Designing a minibinder against a phage gp6-like connector protein

The target is a phage gp6-like head-tail connector protein from Selenomonadales. Its binding site is mostly helical and mixes nonpolar side chains with polar and charged ones.

Target sequence: MATALTLDDVKLYIRVDSNDEDALIQDLMEGAIGYLQRMTGKVYDPTDGVWKMAVKYLCAHWYENRDDTVVGRDAKVDHTIDALINHISLCADYADLPAGDPDNPPVPPVSP

Starting sequence of the 94-residue minibinder: SRIIEELRRRAEGASKREQAKVLAELMDAIRKGKIPEADKRKAYSNISRETFLKLVTFLDEGFDALMKGEPEKVSEEILDIGAEVLNKILKILQ

Predicted complex (target, then binder):
């Protein structure tokens, strides 16, 4: 049975084993979901394996680059993120965002 | 497309190292807009979730070294994944 991506799943993926940064990681998750929905035009599915990988991957990347270094300098990340966005965007199995505000889609709450 | 047929010809009968490099070049061409949109859509729409997750692993771990001409820096596991994923994408694009 597919389960929804949780904060603990992301923490395991990025290898964080304390609760000290839970608020930061939760913010990264919400940011990643919003970014990916905007870039793909699709509704986030927290139980889908590809969506879960996309959110975890982007969170891990931003977590590792959260210092004064500018986000988006990672050439290899660009190709991986591009593939994730393209697949989610183009796969007919994923539901389109509602016709409300395409620049500012709703971000589902993240379950701890 | 002419680029896809050239890449298919290079991959036919090639070593897994060359097939993995062909995959990296295909993905680079897709990102650079050199592959027709219909082919890009066909590939991403029909790829299985299992194969797509292997593509993600390949892009994360092998792409840069292969594009730099340094396949010796890529593990045999990642080269195997690259060859497998390429063959599945090319089959989709037949």
């Amino acid at each position: 049975m597919a389960t929804a991506l949780t904060l603990d799943d992301v923490k395991l993926y990025i290898r964080v084993d304390s609760n000290d940064e839970d608020a930061l990681i939760q913010d990264l998750m919400e940011g990643a979901i919003g970014y990916l929905q905007r870039m793909t035009g699709k509704v986030y599915d927290p139980t889908d394996g590809v969506w879960k990988m996309a959110v975890k991957y982007l969170c891990a990347h931003w977590y590792e680059n959260r210092d004064d270094t500018v986000v988006g300098r990672d050439a290899k990340v660009d190709h991986t993120i591009d593939a994730l966005i393209n697949h989610i965007s183009l796969c007919a199995d994923y539901a389109d965002l509602p016709a409300g505000d395409p620049d500012n889609p709703p971000v589902p709450p993240v379950s701890p | 497309s002419r680029i896809i047929e050239e890449l298919r010809r290079r991959a036919e009968g090639a070593s897994k190292r060359e097939q993995a490099k062909v995959l990296a070049e295909l993905m680079d061409a897709i990102r650079k807009g050199k592959i027709p949109e219909a082919d890009k859509r066909k590939a991403y729409s029909n790829i299985s979730r299992e194969t797509f997750l292997k593509l993600v692993t390949f892009l994360d771990e092998g792409f840069d070294a292969l594009m730099k001409g340094e396949p010796e820096k890529v593990s045999e596991e990642i080269l195997d994944i690259g060859a497998e994923v390429l063959n599945k994408i090319l089959k989709i694009l037949q």

On the target, one helix presents His79, Thr80, Ala83, Leu84, Asn86, His87 and Leu90, and Val50, Met53 and Tyr57 extend this surface. The binder meets it with helices 2, 3 and 4. Each mutant is made from, and compared with, the working design, meaning the best binder so far. All structures and binding effects are computed predictions, not experimental measurements.

Relative to the starting design, Glu37Val makes the predicted interaction neither stronger nor weaker. Neither side chain at this helix 3 position keeps a lasting contact with the target. Glu37 stays.

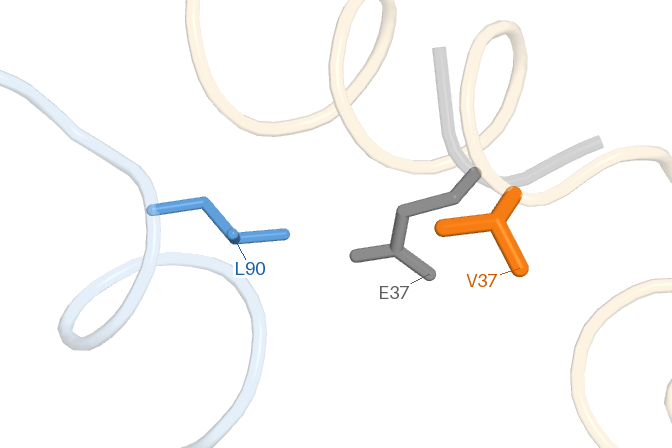
Glu37Val is shown with target Leu90, with the old side chain in gray, the new one in orange and the target in blue. In every panel, a dashed line is a polar contact in that particular model; the text follows the consensus of the predictions, so the two can differ.

Predicted binding for the Arg41Met mutant is far weaker than for the working design. Both side chains rest against target Leu90 from helix 3, but binder Leu53 loses its contact with target Met53. The local contacts do not explain so large a drop, and Arg41 is retained.

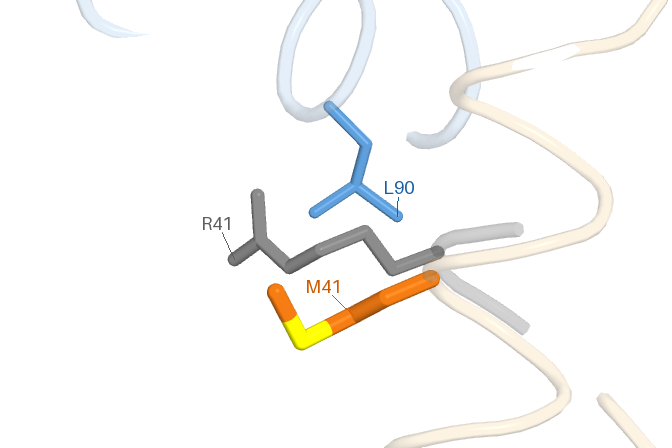
Arg41Met is shown with target Leu90.

The Ile47Leu mutant is predicted to be a much weaker binder. Ile47 lies in a loop and only grazes target His87, yet with leucine the binder cannot be placed reliably on the target. The loop may depend on the shape of isoleucine, which stays.

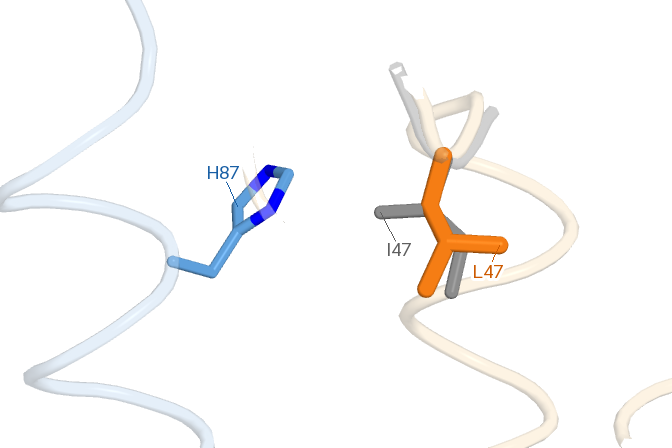
Ile47Leu is shown with target His87.

The Tyr44Gln edit sharply reduces predicted affinity. Tyr44, in helix 3, lies across target Ala83, Asn86, His87 and Leu90, and its backbone hydrogen-bonds to His87. The mutant has no dependable modelled complex, perhaps because a flexible, polar side chain cannot replace a broad ring. Tyr44 is kept.

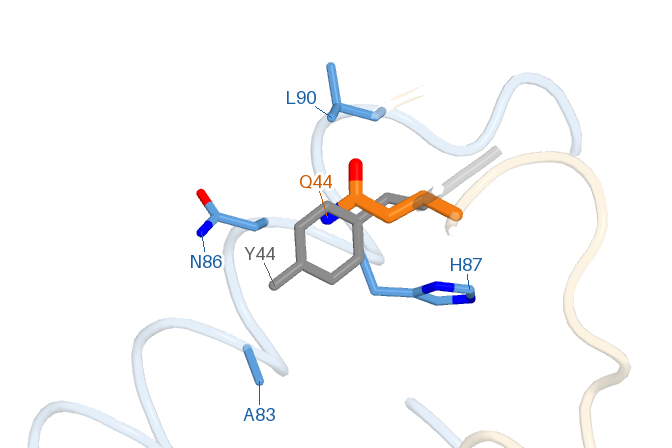
Tyr44Gln is shown with target Ala83, Asn86, His87 and Leu90.

The next edit is Phe52Val, and the predicted outcome is a large improvement in binding. From helix 4, phenylalanine touches target Val50, Ala83, Leu84 and His87, whereas valine keeps only Val50 and His87. Elsewhere, binder Arg31 gains a salt bridge to target Asp82, and binder Leu55 and Val56 reach target Ala83 and Thr80, respectively. The smaller side chain may let the helices settle closer. This mutant becomes the working design.

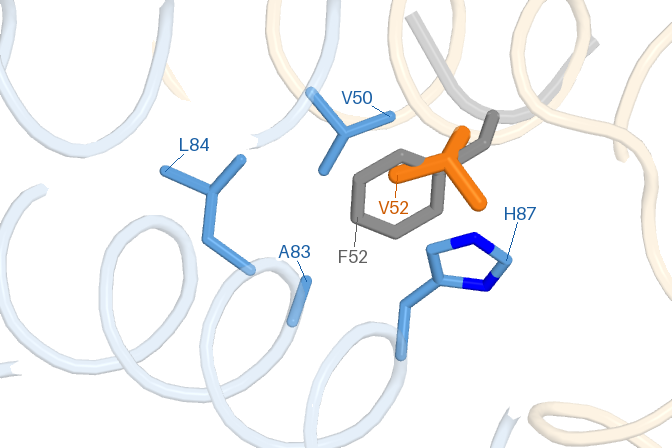
Phe52Val is shown with target Val50, Ala83, Leu84 and His87.

The modelled complex suggests that Arg31His leaves binding about the same. Both helix 2 residues lie against target Asp78 and His79, but histidine replaces the salt bridges to target Asp78 and Asp82 with a hydrogen bond to Asp82. Those charge pairs appear dispensable, though Arg31 stays.

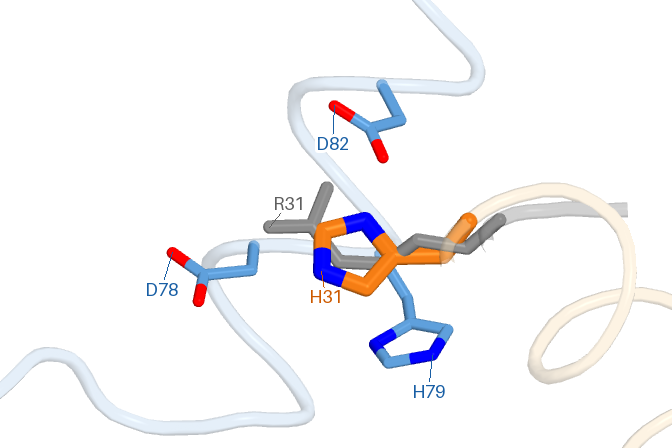
Arg31His is shown with target Asp78, His79 and Asp82.

Relative to the working design, Leu59Ala makes the predicted interaction far weaker. Alanine still meets target His79 and Thr80 from helix 4, but binder Asp60 no longer rests against target Tyr57. The shorter side chain probably buries too little surface, and Leu59 is retained.

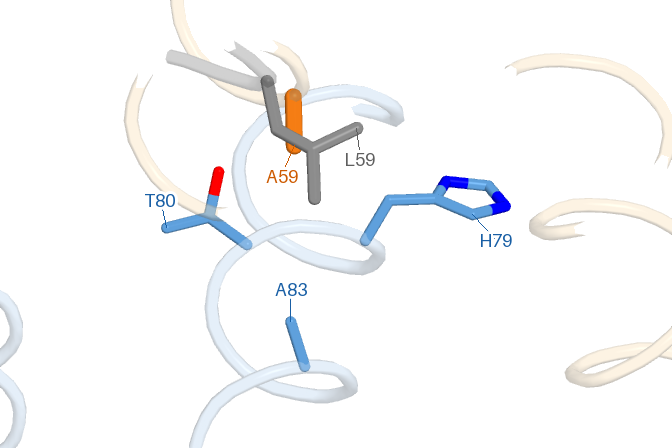
Leu59Ala is shown with target His79, Thr80 and Ala83.

Computed binding strength for Met27Leu is much lower than for the working design. Either residue in helix 2 only brushes target His79. However, binder Arg31 loses its salt bridge to target Asp82, and binder Tyr44 and Leu55 part from target Leu90 and Ala83, respectively, although binder Arg49 gains contact with target Asp48. Met27 may help position the binder's helices, and it stays.

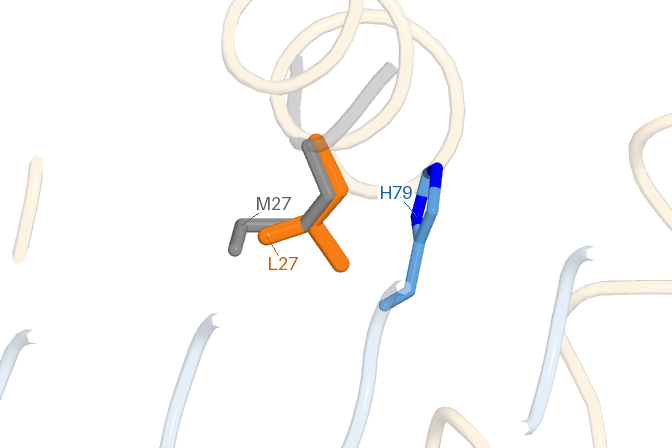
Met27Leu is shown with target His79.

The Val56Thr mutant is predicted to bind about as well as the working design. These similarly sized helix 4 residues both contact target Thr80 and Leu84. The backbone of binder Asp60 gains a hydrogen bond to target Thr80 without evident benefit, and the edit is not adopted.

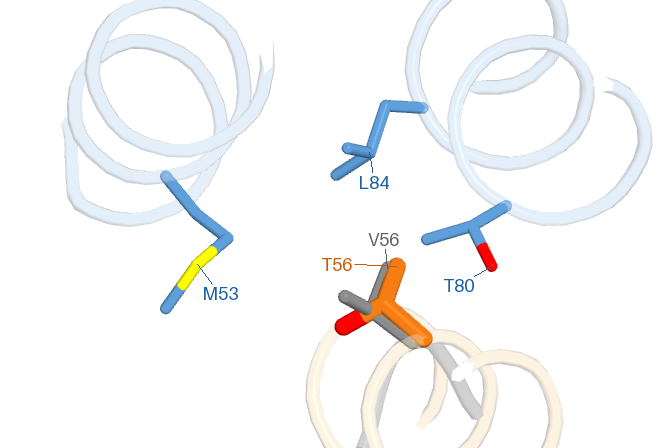
Val56Thr is shown with target Met53, Thr80 and Leu84.

The Phe63Met edit is roughly neutral for predicted affinity. Methionine lies against target His79 from helix 4, as phenylalanine does, suggesting that this contact does not require a ring. Phe63 remains.

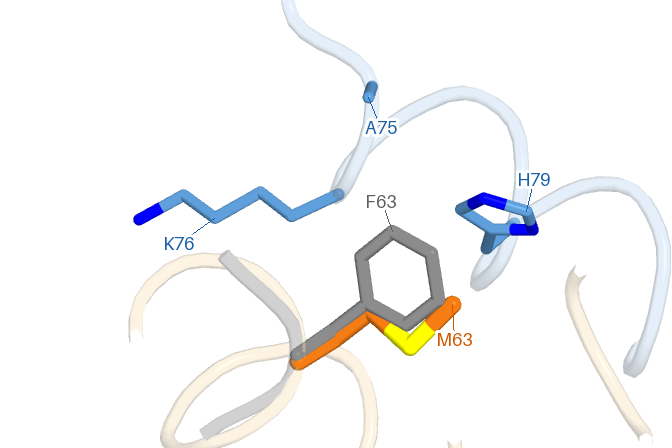
Phe63Met is shown with target Ala75, Lys76 and His79.

With the edit Val56Ala, the predicted outcome is an improvement in binding. Alanine keeps the contact with target Leu84 and gives up target Thr80, which now hydrogen-bonds to the backbone of binder Asp60. Threonine produces the same bond without a gain, so smaller size is the likelier explanation. Ala56 joins the working design.

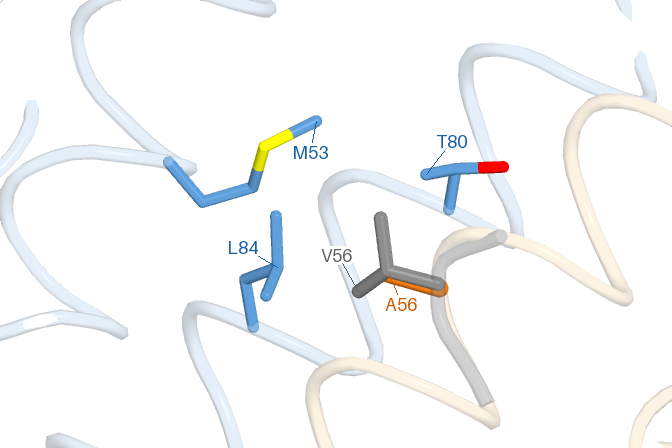
Val56Ala is shown with target Met53, Thr80 and Leu84.

The modelled complex suggests that Val52Gly loosens binding. Glycine scarcely reaches target Val50 and His87, which valine covers. Binder Arg49 leaves target Val50 and makes new polar contacts with target Asp45 and Asp93, while binder Ile47 closes on target His87. The position seems to need some nonpolar bulk, though less than phenylalanine brings. Val52 stays.

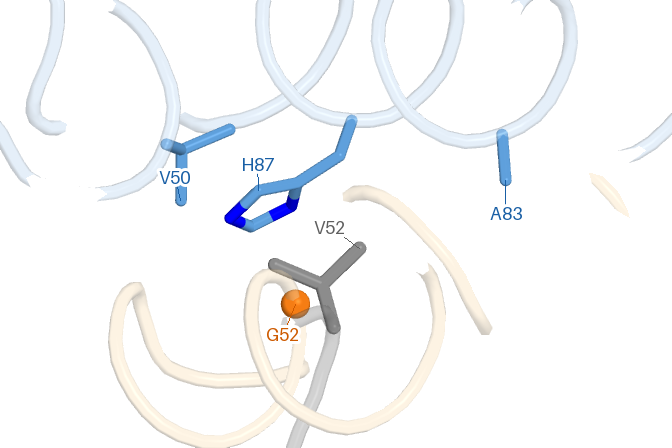
Val52Gly is shown with target Val50, Ala83 and His87.

Relative to the working design, Asp60Asn leaves the predicted interaction about as strong. Both helix 4 residues touch and hydrogen-bond to target Tyr57 and bond through their backbone to target Thr80, so the charge seems unnecessary. Binder Ser45 loses contact with target Leu90. Asp60 is kept.

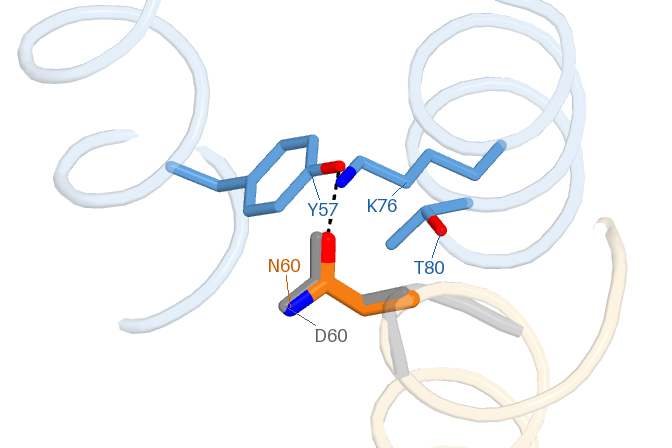
Asp60Asn is shown with target Tyr57, Lys76 and Thr80.

Expected binding strength for Ser45Leu is far below that of the working design. Serine in helix 3 sits against target Leu90, whereas leucine only skims target Leu90 and Ala92. The backbone hydrogen bond from binder Tyr44 to target His87 also disappears, suggesting that the added bulk displaces the helix. Ser45 stays.

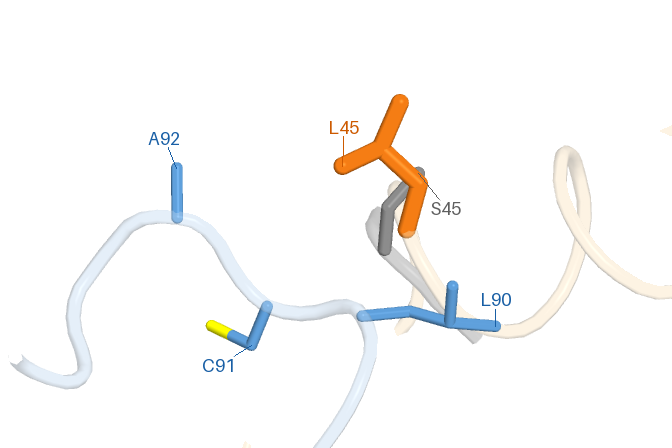
Ser45Leu is shown with target Leu90, Cys91 and Ala92.

The Lys40Arg mutant is essentially no different in predicted binding. Lysine in helix 3 lightly touches target Asn86 and Leu90, while arginine hydrogen-bonds to Asn86, and binder Arg49 gains contact with target Asp93. Surface hydrogen bonds compete with water, which may explain the lack of gain. Lys40 remains.

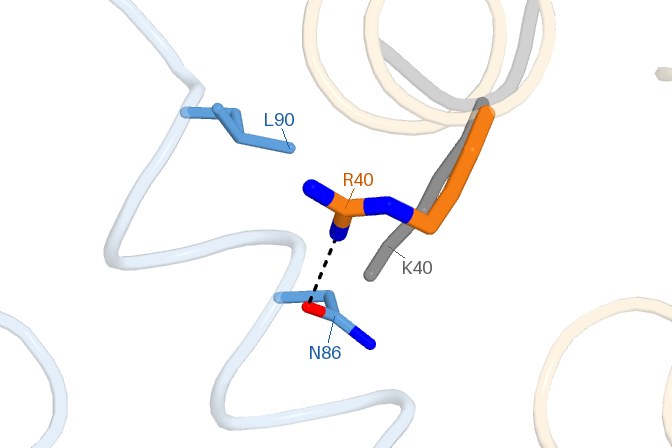
Lys40Arg is shown with target Asn86 and Leu90.

The Ile47Tyr edit reduces predicted affinity. Both residues make only marginal contact with target His87, so the contacts do not explain the loss. As with leucine, the loop may be less well supported. Ile47 is retained.

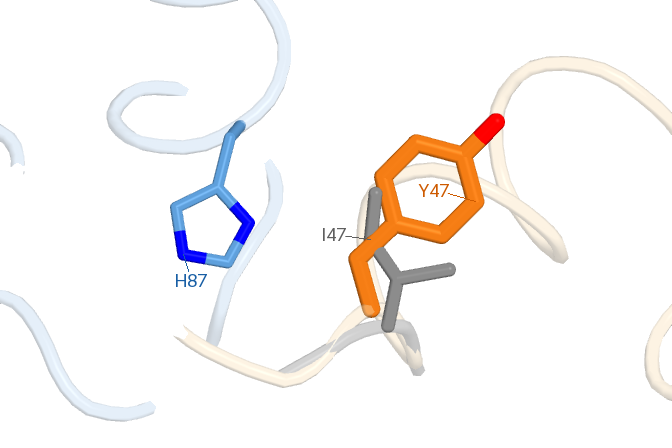
Ile47Tyr is shown with target His87.

The next mutant combines Arg31Tyr, Ala43Leu and Arg49Asn, and the predicted outcome is an improvement in binding. In helix 2, Tyr31 gives up arginine's salt bridges and lies against target Asp78, His79 and Asp82. Position 43, in helix 3, has no persistent target contact before or after.

In helix 4, Arg49 touches target Asp48 and Val50, forms salt bridges with target Asp48 and Asp93, and hydrogen-bonds to target Tyr94. Asn49 keeps the Val50 contact and hydrogen-bonds to target Asp48, His87 and Tyr94. Binder Asp28 also gains a hydrogen bond to target His79, and binder Ile47 settles against target His87, while binder Ser45 leaves target Leu90. No single edit can be credited, and all three enter the working design.

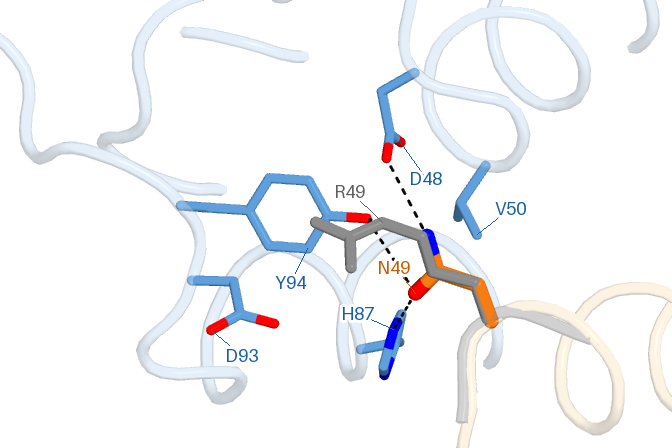
Arg49Asn is shown with target Asp48, Val50, His87, Asp93 and Tyr94.

The modelled complex suggests that Tyr44Phe does not appreciably change binding. Phenylalanine preserves the contacts with target Ala83, Asn86, His87 and Leu90, along with the backbone hydrogen bond. The hydroxyl group therefore seems to add little. Tyr44 stays.

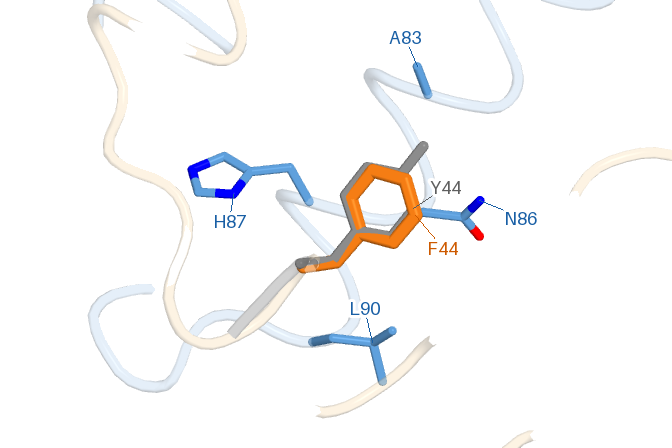
Tyr44Phe is shown with target Ala83, Asn86, His87 and Leu90.

Relative to the working design, Tyr44Leu makes the predicted interaction weaker. Leucine keeps the backbone hydrogen bond and touches target Asn86 and Leu90, but no longer covers target Ala83 and His87. Binder Leu55 also loses target Ala83. Together with the glutamine and phenylalanine mutants, this points to a preference for an aromatic ring, and Tyr44 is kept.

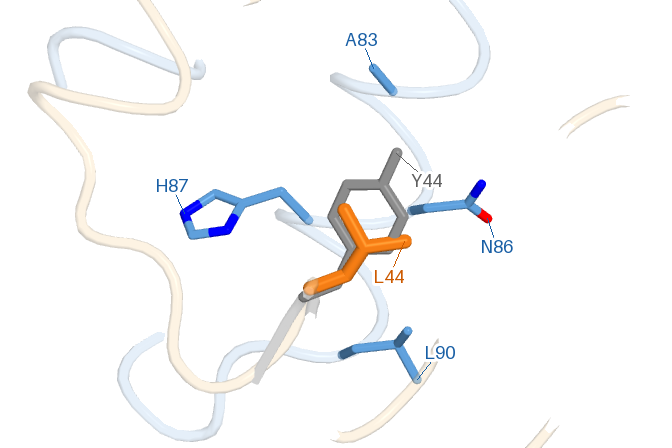
Tyr44Leu is shown with target Ala83, Asn86, His87 and Leu90.

The best design overall carries Arg31Tyr, Ala43Leu, Arg49Asn, Phe52Val and Val56Ala. It is predicted to bind far better than the starting design, and its interface is modelled with confidence.

Final sequence: SRIIEELRRRAEGASKREQAKVLAELMDAIYKGKIPEADKRKLYSNISNETVLKLATFLDEGFDALMKGEPEKVSEEILDIGAEVLNKILKILQ

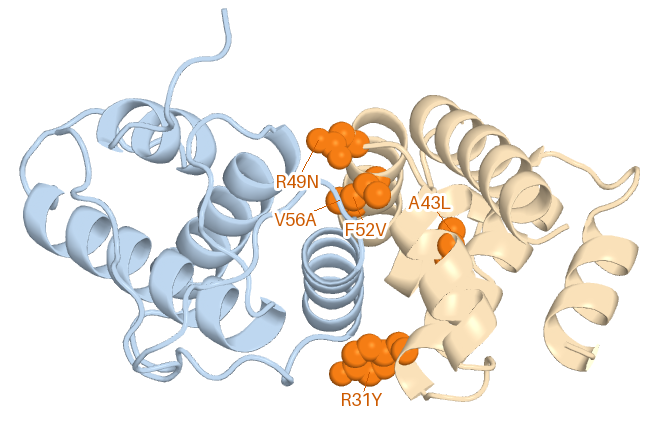
The final complex is shown with the target in pale blue, the binder in pale orange and the side chains that differ from the start as orange spheres.

Against this target, the predictions favor an aromatic ring at binder position 44, spanning target Ala83, Asn86, His87 and Leu90. Along binder helix 4 they favor carefully sized nonpolar side chains: valine at 52 against target Val50 and His87, alanine at 56 against target Leu84, and leucine at 59 against target His79 and Thr80. Binder Tyr31, Leu43 and Asn49 are favored as a set, with hydrogen bonds from Asn49 in place of salt bridges. Binder position 60 accepts aspartate or asparagine facing target Tyr57, and positions 40 and 63 also tolerate similar replacements.

The predictions disfavor removing the ring at binder position 44, placing phenylalanine or glycine at 52, shortening 59 to alanine, or enlarging 45 to leucine. They also favor keeping binder Met27, Arg41 and Ile47, where modest-looking edits carry large predicted costs despite limited contact with the target.